# Design review: a minibinder against Sphingopyxis heme oxygenase

The starting design is a 63-residue helical minibinder that rests its first and third helices against heme oxygenase from Sphingopyxis. Every structure and outcome here comes from a computed assessment of the interface, not from measurement.

Target sequence: MTIASFRTALRAHTSDRHARLDSAVGLFDTAEQYGAYLDASYRFRKATEWALRDFAGWSVAPLAGLIGDDLADLGRGVPAATGLPPPPDDAFALGMAYVLEGSALGARLLERRAAGLGFDERHGARHLAAQISDKRRWPDFLARLEAVQPGARDDVIAGAASTFDFALDIYAGEPA

Starting binder sequence: MSQKEIVEFLIEELEKIGKKHPEKRKEAQKLIDYLKKLLESGFINSDQLNKIYDEFQDKYWDQ

Backbone model:
């Protein structure tokens, strides 16, 4: 029997949600579809980053403001964001951070697609460039994740699952 | 993005890494070959995708 790292266990518990979220995010072929992606991404990042604002255990990448700037480049207003309650504890908060920090691989693919539409780090795709730029964030986050006490692991999983579900509501839901 | 689109993207990235880092080319090609077999099968499950994510992040993310 192999004792899996907490990273492996967390991914296994959330892998179906992750796959559903990747599908719901989709890809974009037009500027209009990209604008819808920005709208959803702003609503997701604004709510989650705000909910985590007092979490001292990990400082998530601050993307919401950059997505707002990208929306402005496309001539779009920022959407209203659904509020989230603060996480009930630090373990739940770390689970939320897992979802936010673990999206960088998908962001590389999305950045390539946005570049095909003419958007880049100077116009329309600042948030994607920022999301993939700091290669130390994910290894450092994984080290923090492995330090979680066994008794707190279920609460981390709950935070991650809740955040994937919130993202699914936004990306798979009807456009605002 | 579908799991298929993610796997296709990973193949392209691994090809770029092998060109940029010749010392990693043989190992990267093994993963490329595995990913191509997954595409040919037409079926990627959560365990397979989880393994793919782990290997790419551990070995290639910052290359």
């Amino acid at each position: 029997m192999t004792i899996a790292s907490f990273r492996t266990a967390l991914r296994a518990h959330t892998s179906d949600r992750h796959a559903r979220l990747d599908s719901a995010v989709g890809l974009f072929d037009t500027a209009e579809q990209y604008g819808a992606y920005l709208d959803a991404s702003y609503r997701f990042r604004k709510a989650t980053e705000w909910a985590l604002r007092d979490f001292a255990g990990w400082s998530v990448a601050p993307l919401a403001g950059l997505i707002g700037d990208d929306l402005a480049d496309l001539g779009r207003g920022v959407p209203a964001a659904t509020g989230l309650p603060p996480p009930p504890d630090d373990a739940f908060a770390l689970g939320m951070a897992y979802v936010l920090e673990g999206s960088a691989l998908g962001a590389r693919l999305l950045e390539r697609r946005a570049a095909g539409l003419g958007f880049d780090e100077r116009h329309g795709a600042r948030h994607l460039a920022a999301q993939i730029s700091d290669k130390r964030r994910w290894p450092d986050f994984l080290a923090r994740l492995e330090a979680v006490q066994p008794g707190a692991r279920d609460d981390v999983i709950a935070g991650a699952a809740s955040t994937f579900d919130f993202a699914l509501d936004i990306y798979a839901g009807e456009p605002a | 993005m579908s799991q298929k689109e993610i796997v296709e993207f990973l193949i392209e990235e691994l090809e770029k890494i092998g060109k940029k880092h010749p010392e990693k080319r043989k190992e990267a090609q093994k993963l490329i070959d595995y990913l191509k077999k997954l595409l040919e099968s037409g079926f990627i499950n959560s365990d397979q995708l989880n393994k793919i994510y782990d290997e790419f992040q551990d070995k290639y993310w910052d290359q």

The binder's Met1 makes backbone hydrogen bonds to the target's Asp22 and Gly26. Along helix 1, Phe9 lies against the target's Arg108, Leu109 and Arg112, while Glu12 and Glu13 form salt bridges with Arg112. On helix 3, Asp54 pairs with the target's Arg7 and Arg11, and Asp58 with Arg7. The binder's Leu10, Tyr53, Phe56 and Trp61 gather around the target's Leu105.

Each round alters the baseline, the best design so far. Substitutions always refer to the binder.

## Round 1: Glu5→Leu + Phe9→Tyr

There is reason to expect that Glu5→Leu + Phe9→Tyr weakens binding. In the baseline, Glu5 touches the target's Leu27, and Phe9 meets Leu109 and two target arginines. The variant cannot be placed reliably, so its contacts are unknown and neither substitution can be singled out.

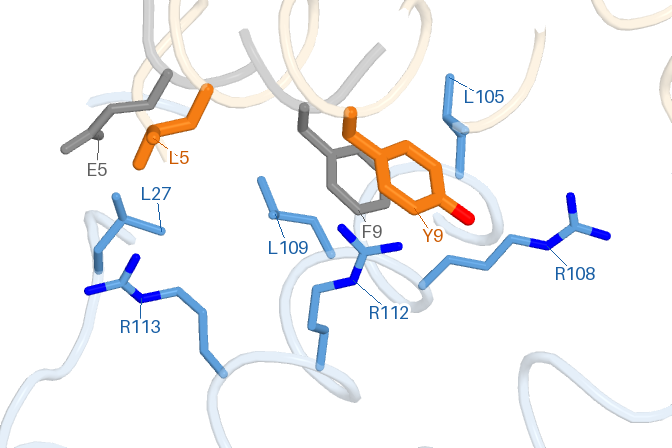
Glu5→Leu + Phe9→Tyr near the target's Leu27, Leu109 and Arg112, with old side chains gray, new ones orange and target residues blue. In every panel, a dashed line is a polar contact in that particular model; the discussion ignores those that don't recur across predictions.

## Round 2: Glu5→Trp

As a result of Glu5→Trp, much predicted affinity is lost. No dependable bound arrangement emerges. A large, rigid indole may fit poorly where glutamate lies against the target's Leu27, though that is only an inference.

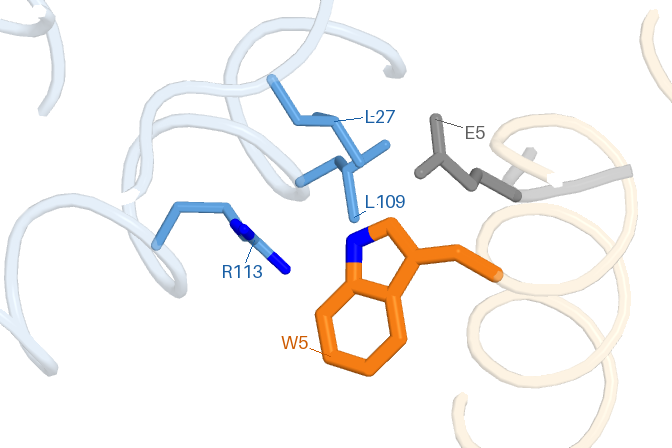
Glu5→Trp with the target's Leu27, Leu109 and Arg113.

## Round 3: Phe9→Val + Phe56→Leu

The Phe9→Val + Phe56→Leu variant shows far poorer predicted binding. Both rings give way to smaller side chains, plausibly leaving less cover for the target's Leu109 and Leu105, respectively. The placement is too uncertain to confirm this or apportion the loss.

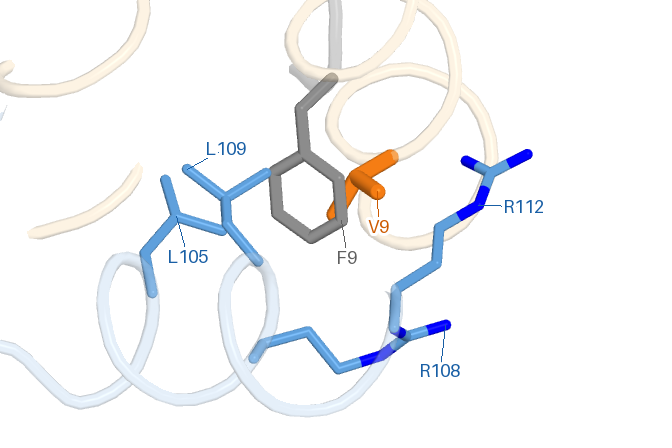
Phe9→Val beside the target's Leu105, Arg108, Leu109 and Arg112.

## Round 4: Glu13→Ser + Asp62→Asn

Glu13→Ser + Asp62→Asn is expected to make binding weaker. It removes two negative charges, one paired with the target's Arg112 and one beside its Lys135. Poorer charge matching is a reasonable explanation, but there is no trustworthy model of the complex to check.

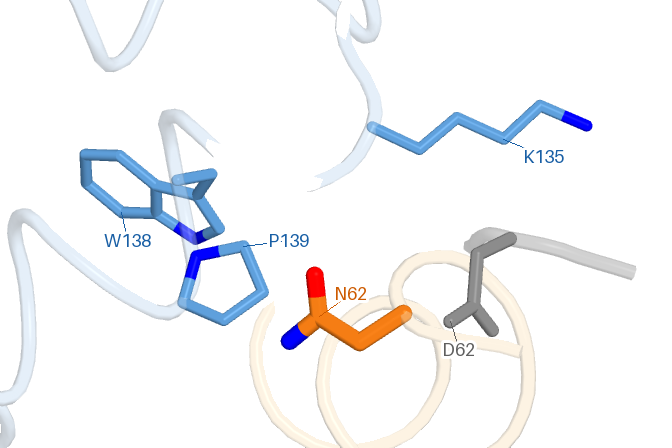
Asp62→Asn near the target's Lys135, Trp138 and Pro139, with the variant laid onto the earlier design's pose.

## Round 5: Leu10→Gln + Glu12→Ala + Asp62→Glu

With Leu10→Gln + Glu12→Ala + Asp62→Glu, computed affinity falls. A hydrophobic partner of the target's Leu105 turns polar, an acid paired with its Arg112 disappears, and the acid beside its Lys135 lengthens. Any of these could contribute, and how the variant sits is unresolved.

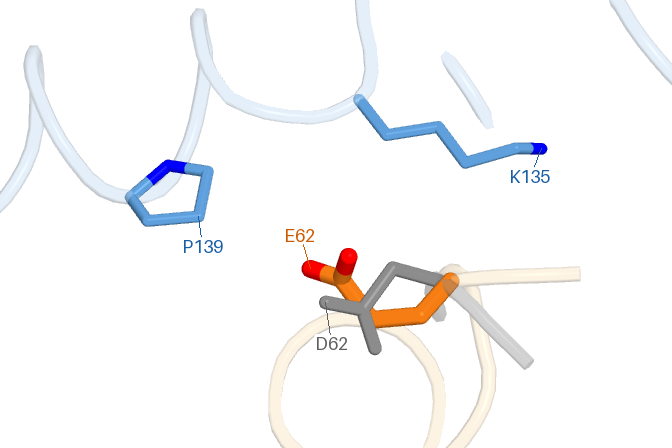
Asp62→Glu near the target's Lys135 and Pro139.

## Round 6: Gln57→Met

The Gln57→Met variant shows better predicted binding and becomes the baseline. Glutamine touches the target's Trp138 and hydrogen-bonds to it. Methionine gives up that bond but contacts both Trp138 and Leu105, suggesting that a flexible nonpolar chain suits the space between them.

Elsewhere, the binder's Phe9 reaches the target's Leu105, Trp61 reaches Ile132, and Asp62 trades Lys135 for a salt bridge with Arg136. The binder's Ser46 and Tyr53 lose their contacts with Asp16 and His18, respectively.

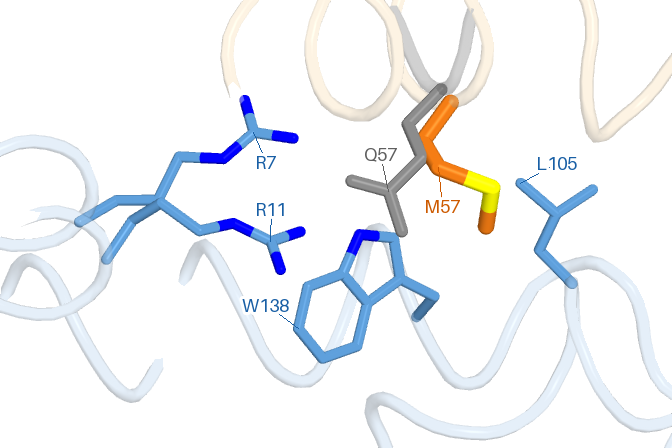
Gln57→Met among the target's Arg7, Arg11, Leu105 and Trp138.

## Round 7: Asp47→Glu

There is reason to expect that Asp47→Glu makes binding neither stronger nor weaker. Neither acid holds a consistent contact with the target, so the extra length appears to offer little. The baseline keeps Asp47.

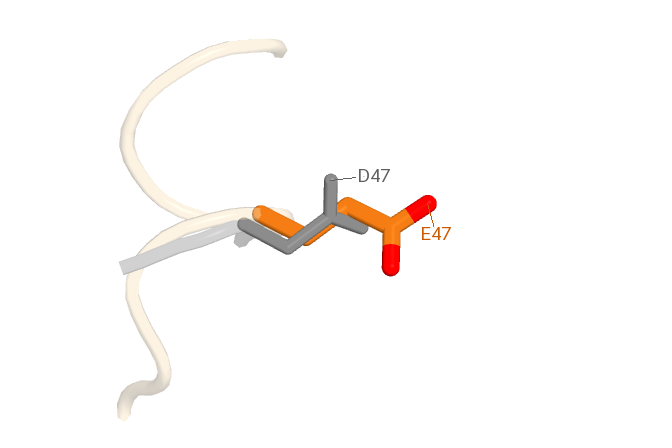
Asp47→Glu, with no target residue close enough to be drawn.

## Round 8: Phe9→Tyr + Ser46→Asp + Asp62→Gln

As a result of Phe9→Tyr + Ser46→Asp + Asp62→Gln, predicted affinity drops sharply. The variant adds a hydroxyl to a well-packed ring, puts a charge where serine grazes the target's Ala19, and removes the acid paired with its Arg136. With no reliable docking, the cause remains open.

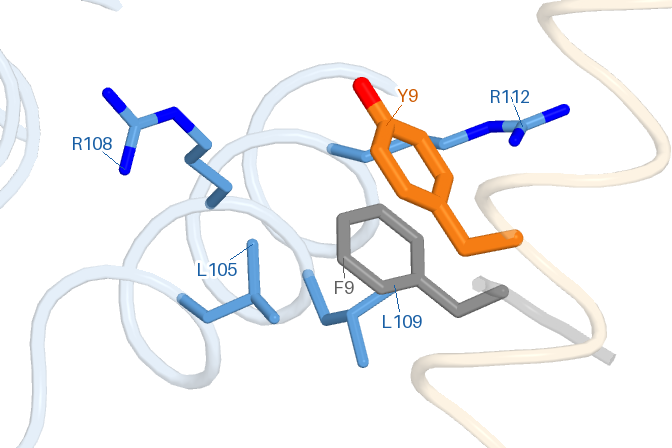
Phe9→Tyr against the target's Leu105, Arg108, Leu109 and Arg112.

## Round 9: Phe9→Tyr + Leu10→Val

The Phe9→Tyr + Leu10→Val variant shows poorer modelled binding. Tyr9 keeps the phenylalanine's target partners, but the shorter Val10 only brushes the target's Leu105. The binder's Met1 and Glu5 also come away from the target's Leu27. Thinner packing on Leu105 is a plausible cause, although tyrosine may share the cost, since every variant carrying it has lost ground.

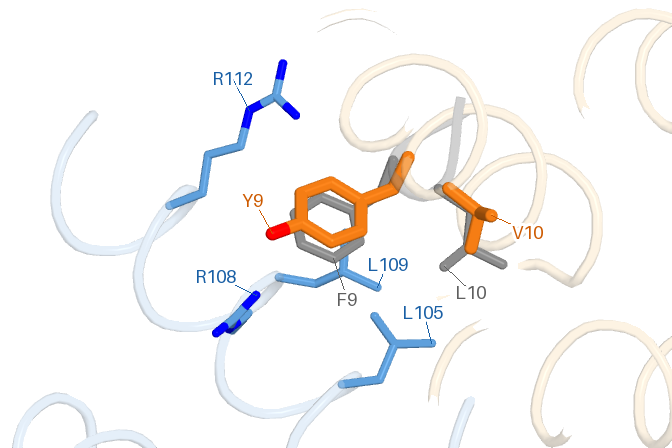
Phe9→Tyr + Leu10→Val by the target's Leu105, Arg108, Leu109 and Arg112.

## Round 10: Asn50→Arg + Asp54→Glu

Asn50→Arg + Asp54→Glu is expected to leave binding about the same. Arg50 keeps the contact with the target's Arg11 and adds His18, while Glu54 keeps the salt bridge to Arg11 but loses Arg7. The binder's Asp47 gains a bridge to Arg11, and its Phe56, Met57 and Trp61 each shed a nonpolar contact. Gains and losses seem to cancel, and the baseline stays.

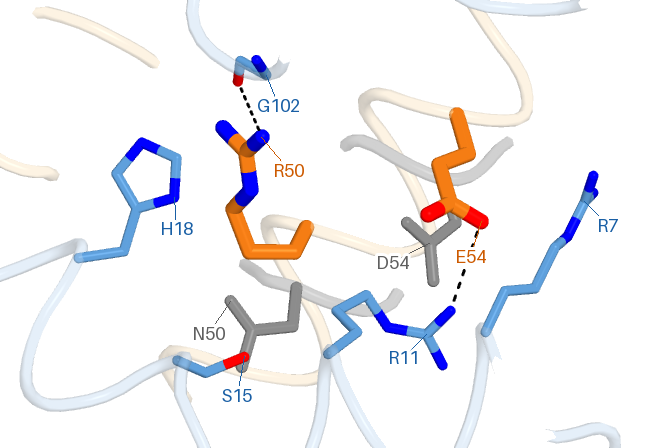
Asn50→Arg + Asp54→Glu near the target's Arg7, Arg11, Ser15 and His18.

## Round 11: Ile6→Tyr

With Ile6→Tyr, predicted affinity is lost. Isoleucine rests against the target's Asp22, whereas tyrosine contacts Leu105 instead. That exchange alone does not explain the decline, though the ring may be too bulky for this spot.

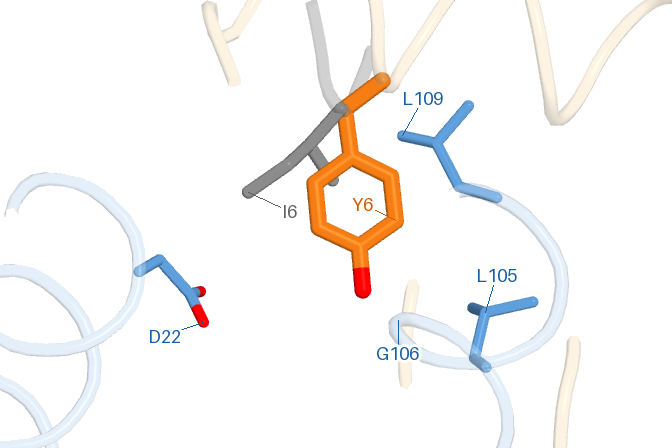
Ile6→Tyr among the target's Asp22, Leu105, Gly106 and Leu109.

## Round 12: Phe56→Lys

The Phe56→Lys variant shows poorer computed binding. Phenylalanine covers part of the target's Leu105, while lysine finds no lasting partner. The binder shifts, and its Met1 and Glu5 leave the target's Leu27. New contacts elsewhere do not compensate, which suggests that the ring helps seat the binder.

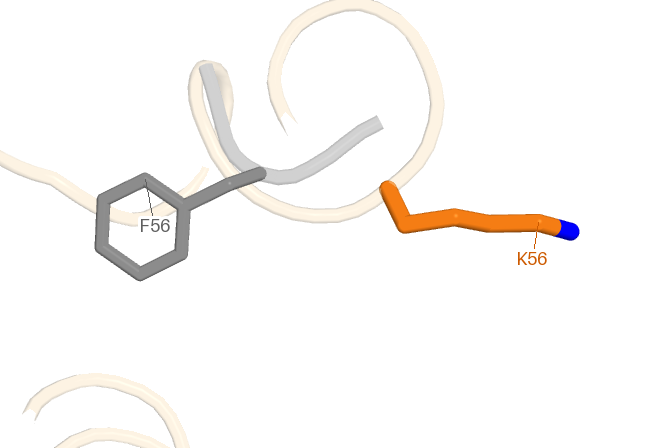
Phe56→Lys, with the old binder laid onto the new pose and no target residue near enough to draw.

## Round 13: Asn50→Phe + Tyr53→Arg

There is reason to expect that Asn50→Phe + Tyr53→Arg makes binding much stronger, and the pair enters the baseline. Where asparagine touches only the target's Arg11, Phe50 spreads across Arg11, Ser15, His18 and Ala19. Arg53 gives up tyrosine's contact with Arg11, stays against Leu105 and forms a salt bridge with the target's Asp22. The binder's Asp62 moves from Arg136 back to Lys135.

The ring probably supplies broad packing along the target helix, while arginine offers both a nonpolar stem and a complementary charge. Neither is tested alone, so the gain belongs to the pair.

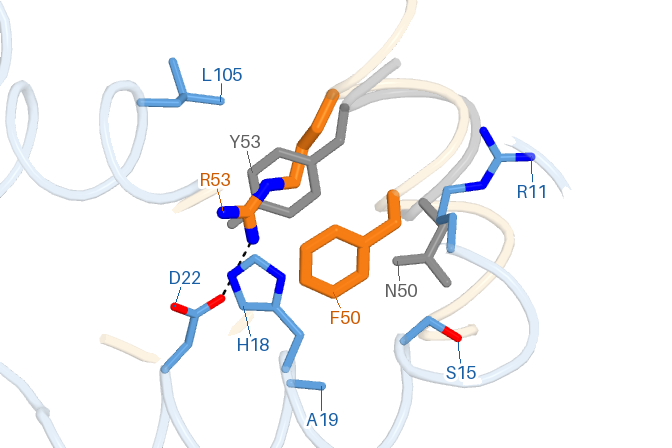
Asn50→Phe + Tyr53→Arg against the target's Arg11, Ser15, His18, Ala19, Asp22 and Leu105.

## Round 14: Ile6→Glu

As a result of Ile6→Glu, a large loss of affinity is predicted. A nonpolar contact with the target's Asp22 becomes a close approach of two negative charges, and the binder's Met1 loses the target's Leu110. Repulsion is a likely contributor. Taken with the tyrosine result, this suggests that position 6 prefers a compact, uncharged side chain.

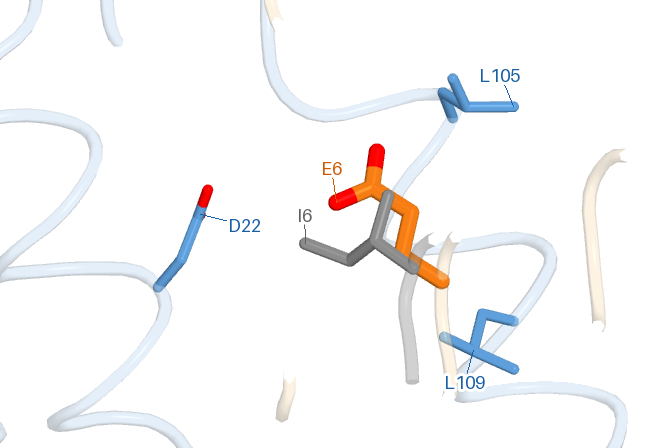
Ile6→Glu near the target's Asp22, Leu105 and Leu109.

## Round 15: Glu5→Ile + Ser46→Asn + Asp58→Thr

The Glu5→Ile + Ser46→Asn + Asp58→Thr variant shows essentially unchanged predicted binding. Ile5 stays on the target's Leu27, and Asn46 turns serine's glancing contacts into packing on Ser15 and a hydrogen bond to Asp16. However, Thr58 cannot keep the salt bridge to the target's Arg7. The binder's Asp54 also loses Arg7, and its Glu13 loses Arg112. New contacts may offset the lost charge pairs, and none of the substitutions is kept.

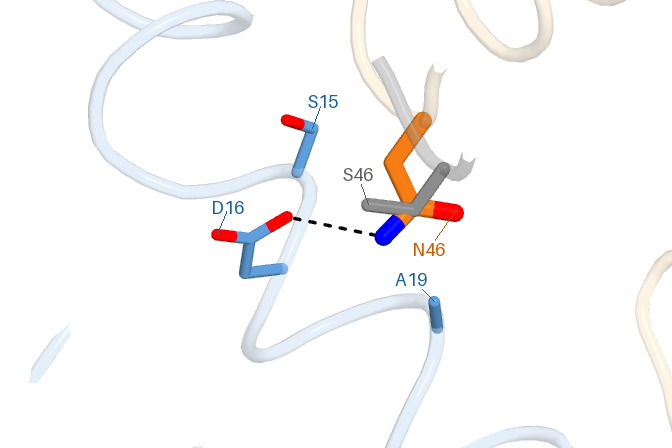
Ser46→Asn beside the target's Ser15, Asp16 and Ala19.

## Round 16: Gln3→Lys + Glu5→Asp + Lys51→Glu

Gln3→Lys + Glu5→Asp + Lys51→Glu is expected to strengthen binding, and all three join the baseline. Lys3 loses glutamine's faint contact with the target's Ala19, and Asp5 remains against Leu27. Glu51 only skims the target's Arg11, where lysine had packed, and the binder's Asp54 now packs against that arginine.

These contacts explain little by themselves. Replacing a positive charge with a negative one near Arg11 may help, but no variant isolates that change.

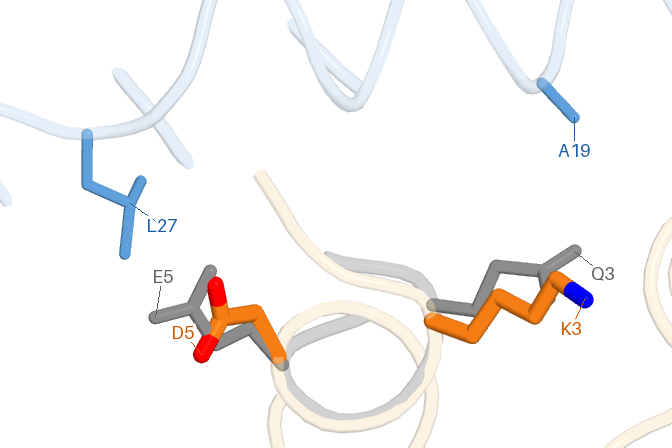
Glu5→Asp + Gln3→Lys near the target's Leu27 and Ala19.

## Round 17: Glu40→Lys + Asp47→Glu

With Glu40→Lys + Asp47→Glu, predicted affinity is neither gained nor lost. Position 40, on the binder's helix 2, has no regular target contact with either charge. Both acids at position 47 hydrogen-bond to the target's Ser15. With the interface little altered, the baseline stands.

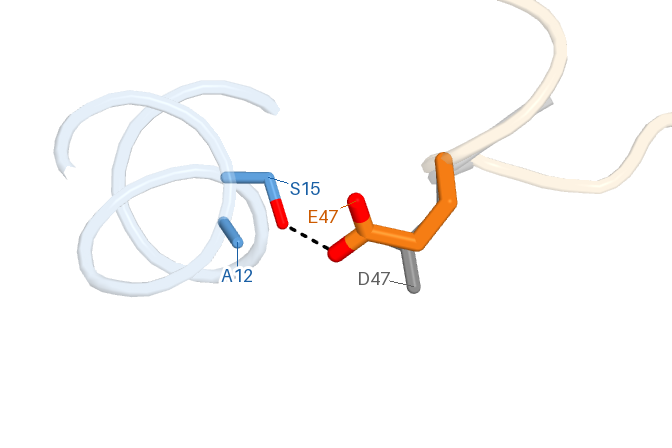
Asp47→Glu near the target's Ala12 and Ser15.

## The resulting design

The best design is the round 16 variant, carrying Gln3→Lys + Glu5→Asp + Asn50→Phe + Lys51→Glu + Tyr53→Arg + Gln57→Met. Its interface is modelled with confidence, and its predicted binding is far better than that of the start.

Final binder sequence: MSKKDIVEFLIEELEKIGKKHPEKRKEAQKLIDYLKKLLESGFINSDQLFEIRDEFMDKYWDQ

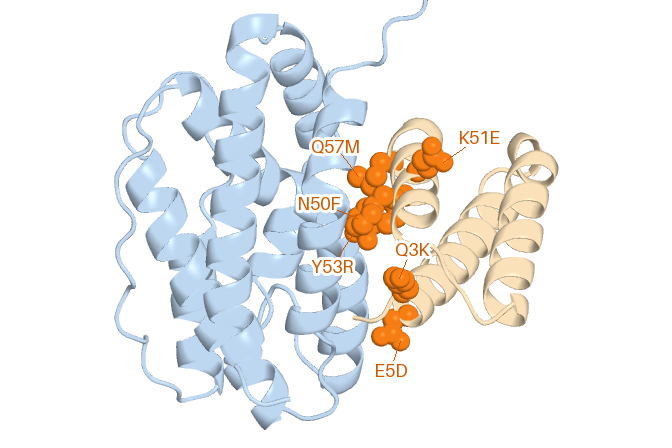
The whole final complex, with the target pale blue, the binder pale orange and side chains that differ from the start as orange spheres.

## What this target wants from a binder

The predictions favor a nonpolar cluster around the target's Leu105, supplied by the binder's Phe9, Leu10, Phe56, Met57 and Trp61. Methionine at 57 outperforms glutamine and also touches the target's Trp138. The largest computed gain pairs an aromatic ring at 50, lying along the target helix from Arg11 to Ala19, with an arginine at 53 that reaches Asp22.

Around this core, the favored design sets acids against the target's arginines: Glu12 and Glu13 toward Arg112, and Asp54 and Asp58 toward the Arg7 and Arg11 patch. Its Met1 holds the region around the target's Asp22 and Gly26, though that residue is never varied. Positions 40 and 47 appear tolerant of the changes tried.

The predictions argue against tryptophan at 5, tyrosine or glutamate at 6, and lysine at 56. They also discourage smaller or more polar residues at 9 and 10, and removing the acids at 12, 13 or 62, although that evidence comes only from combined substitutions.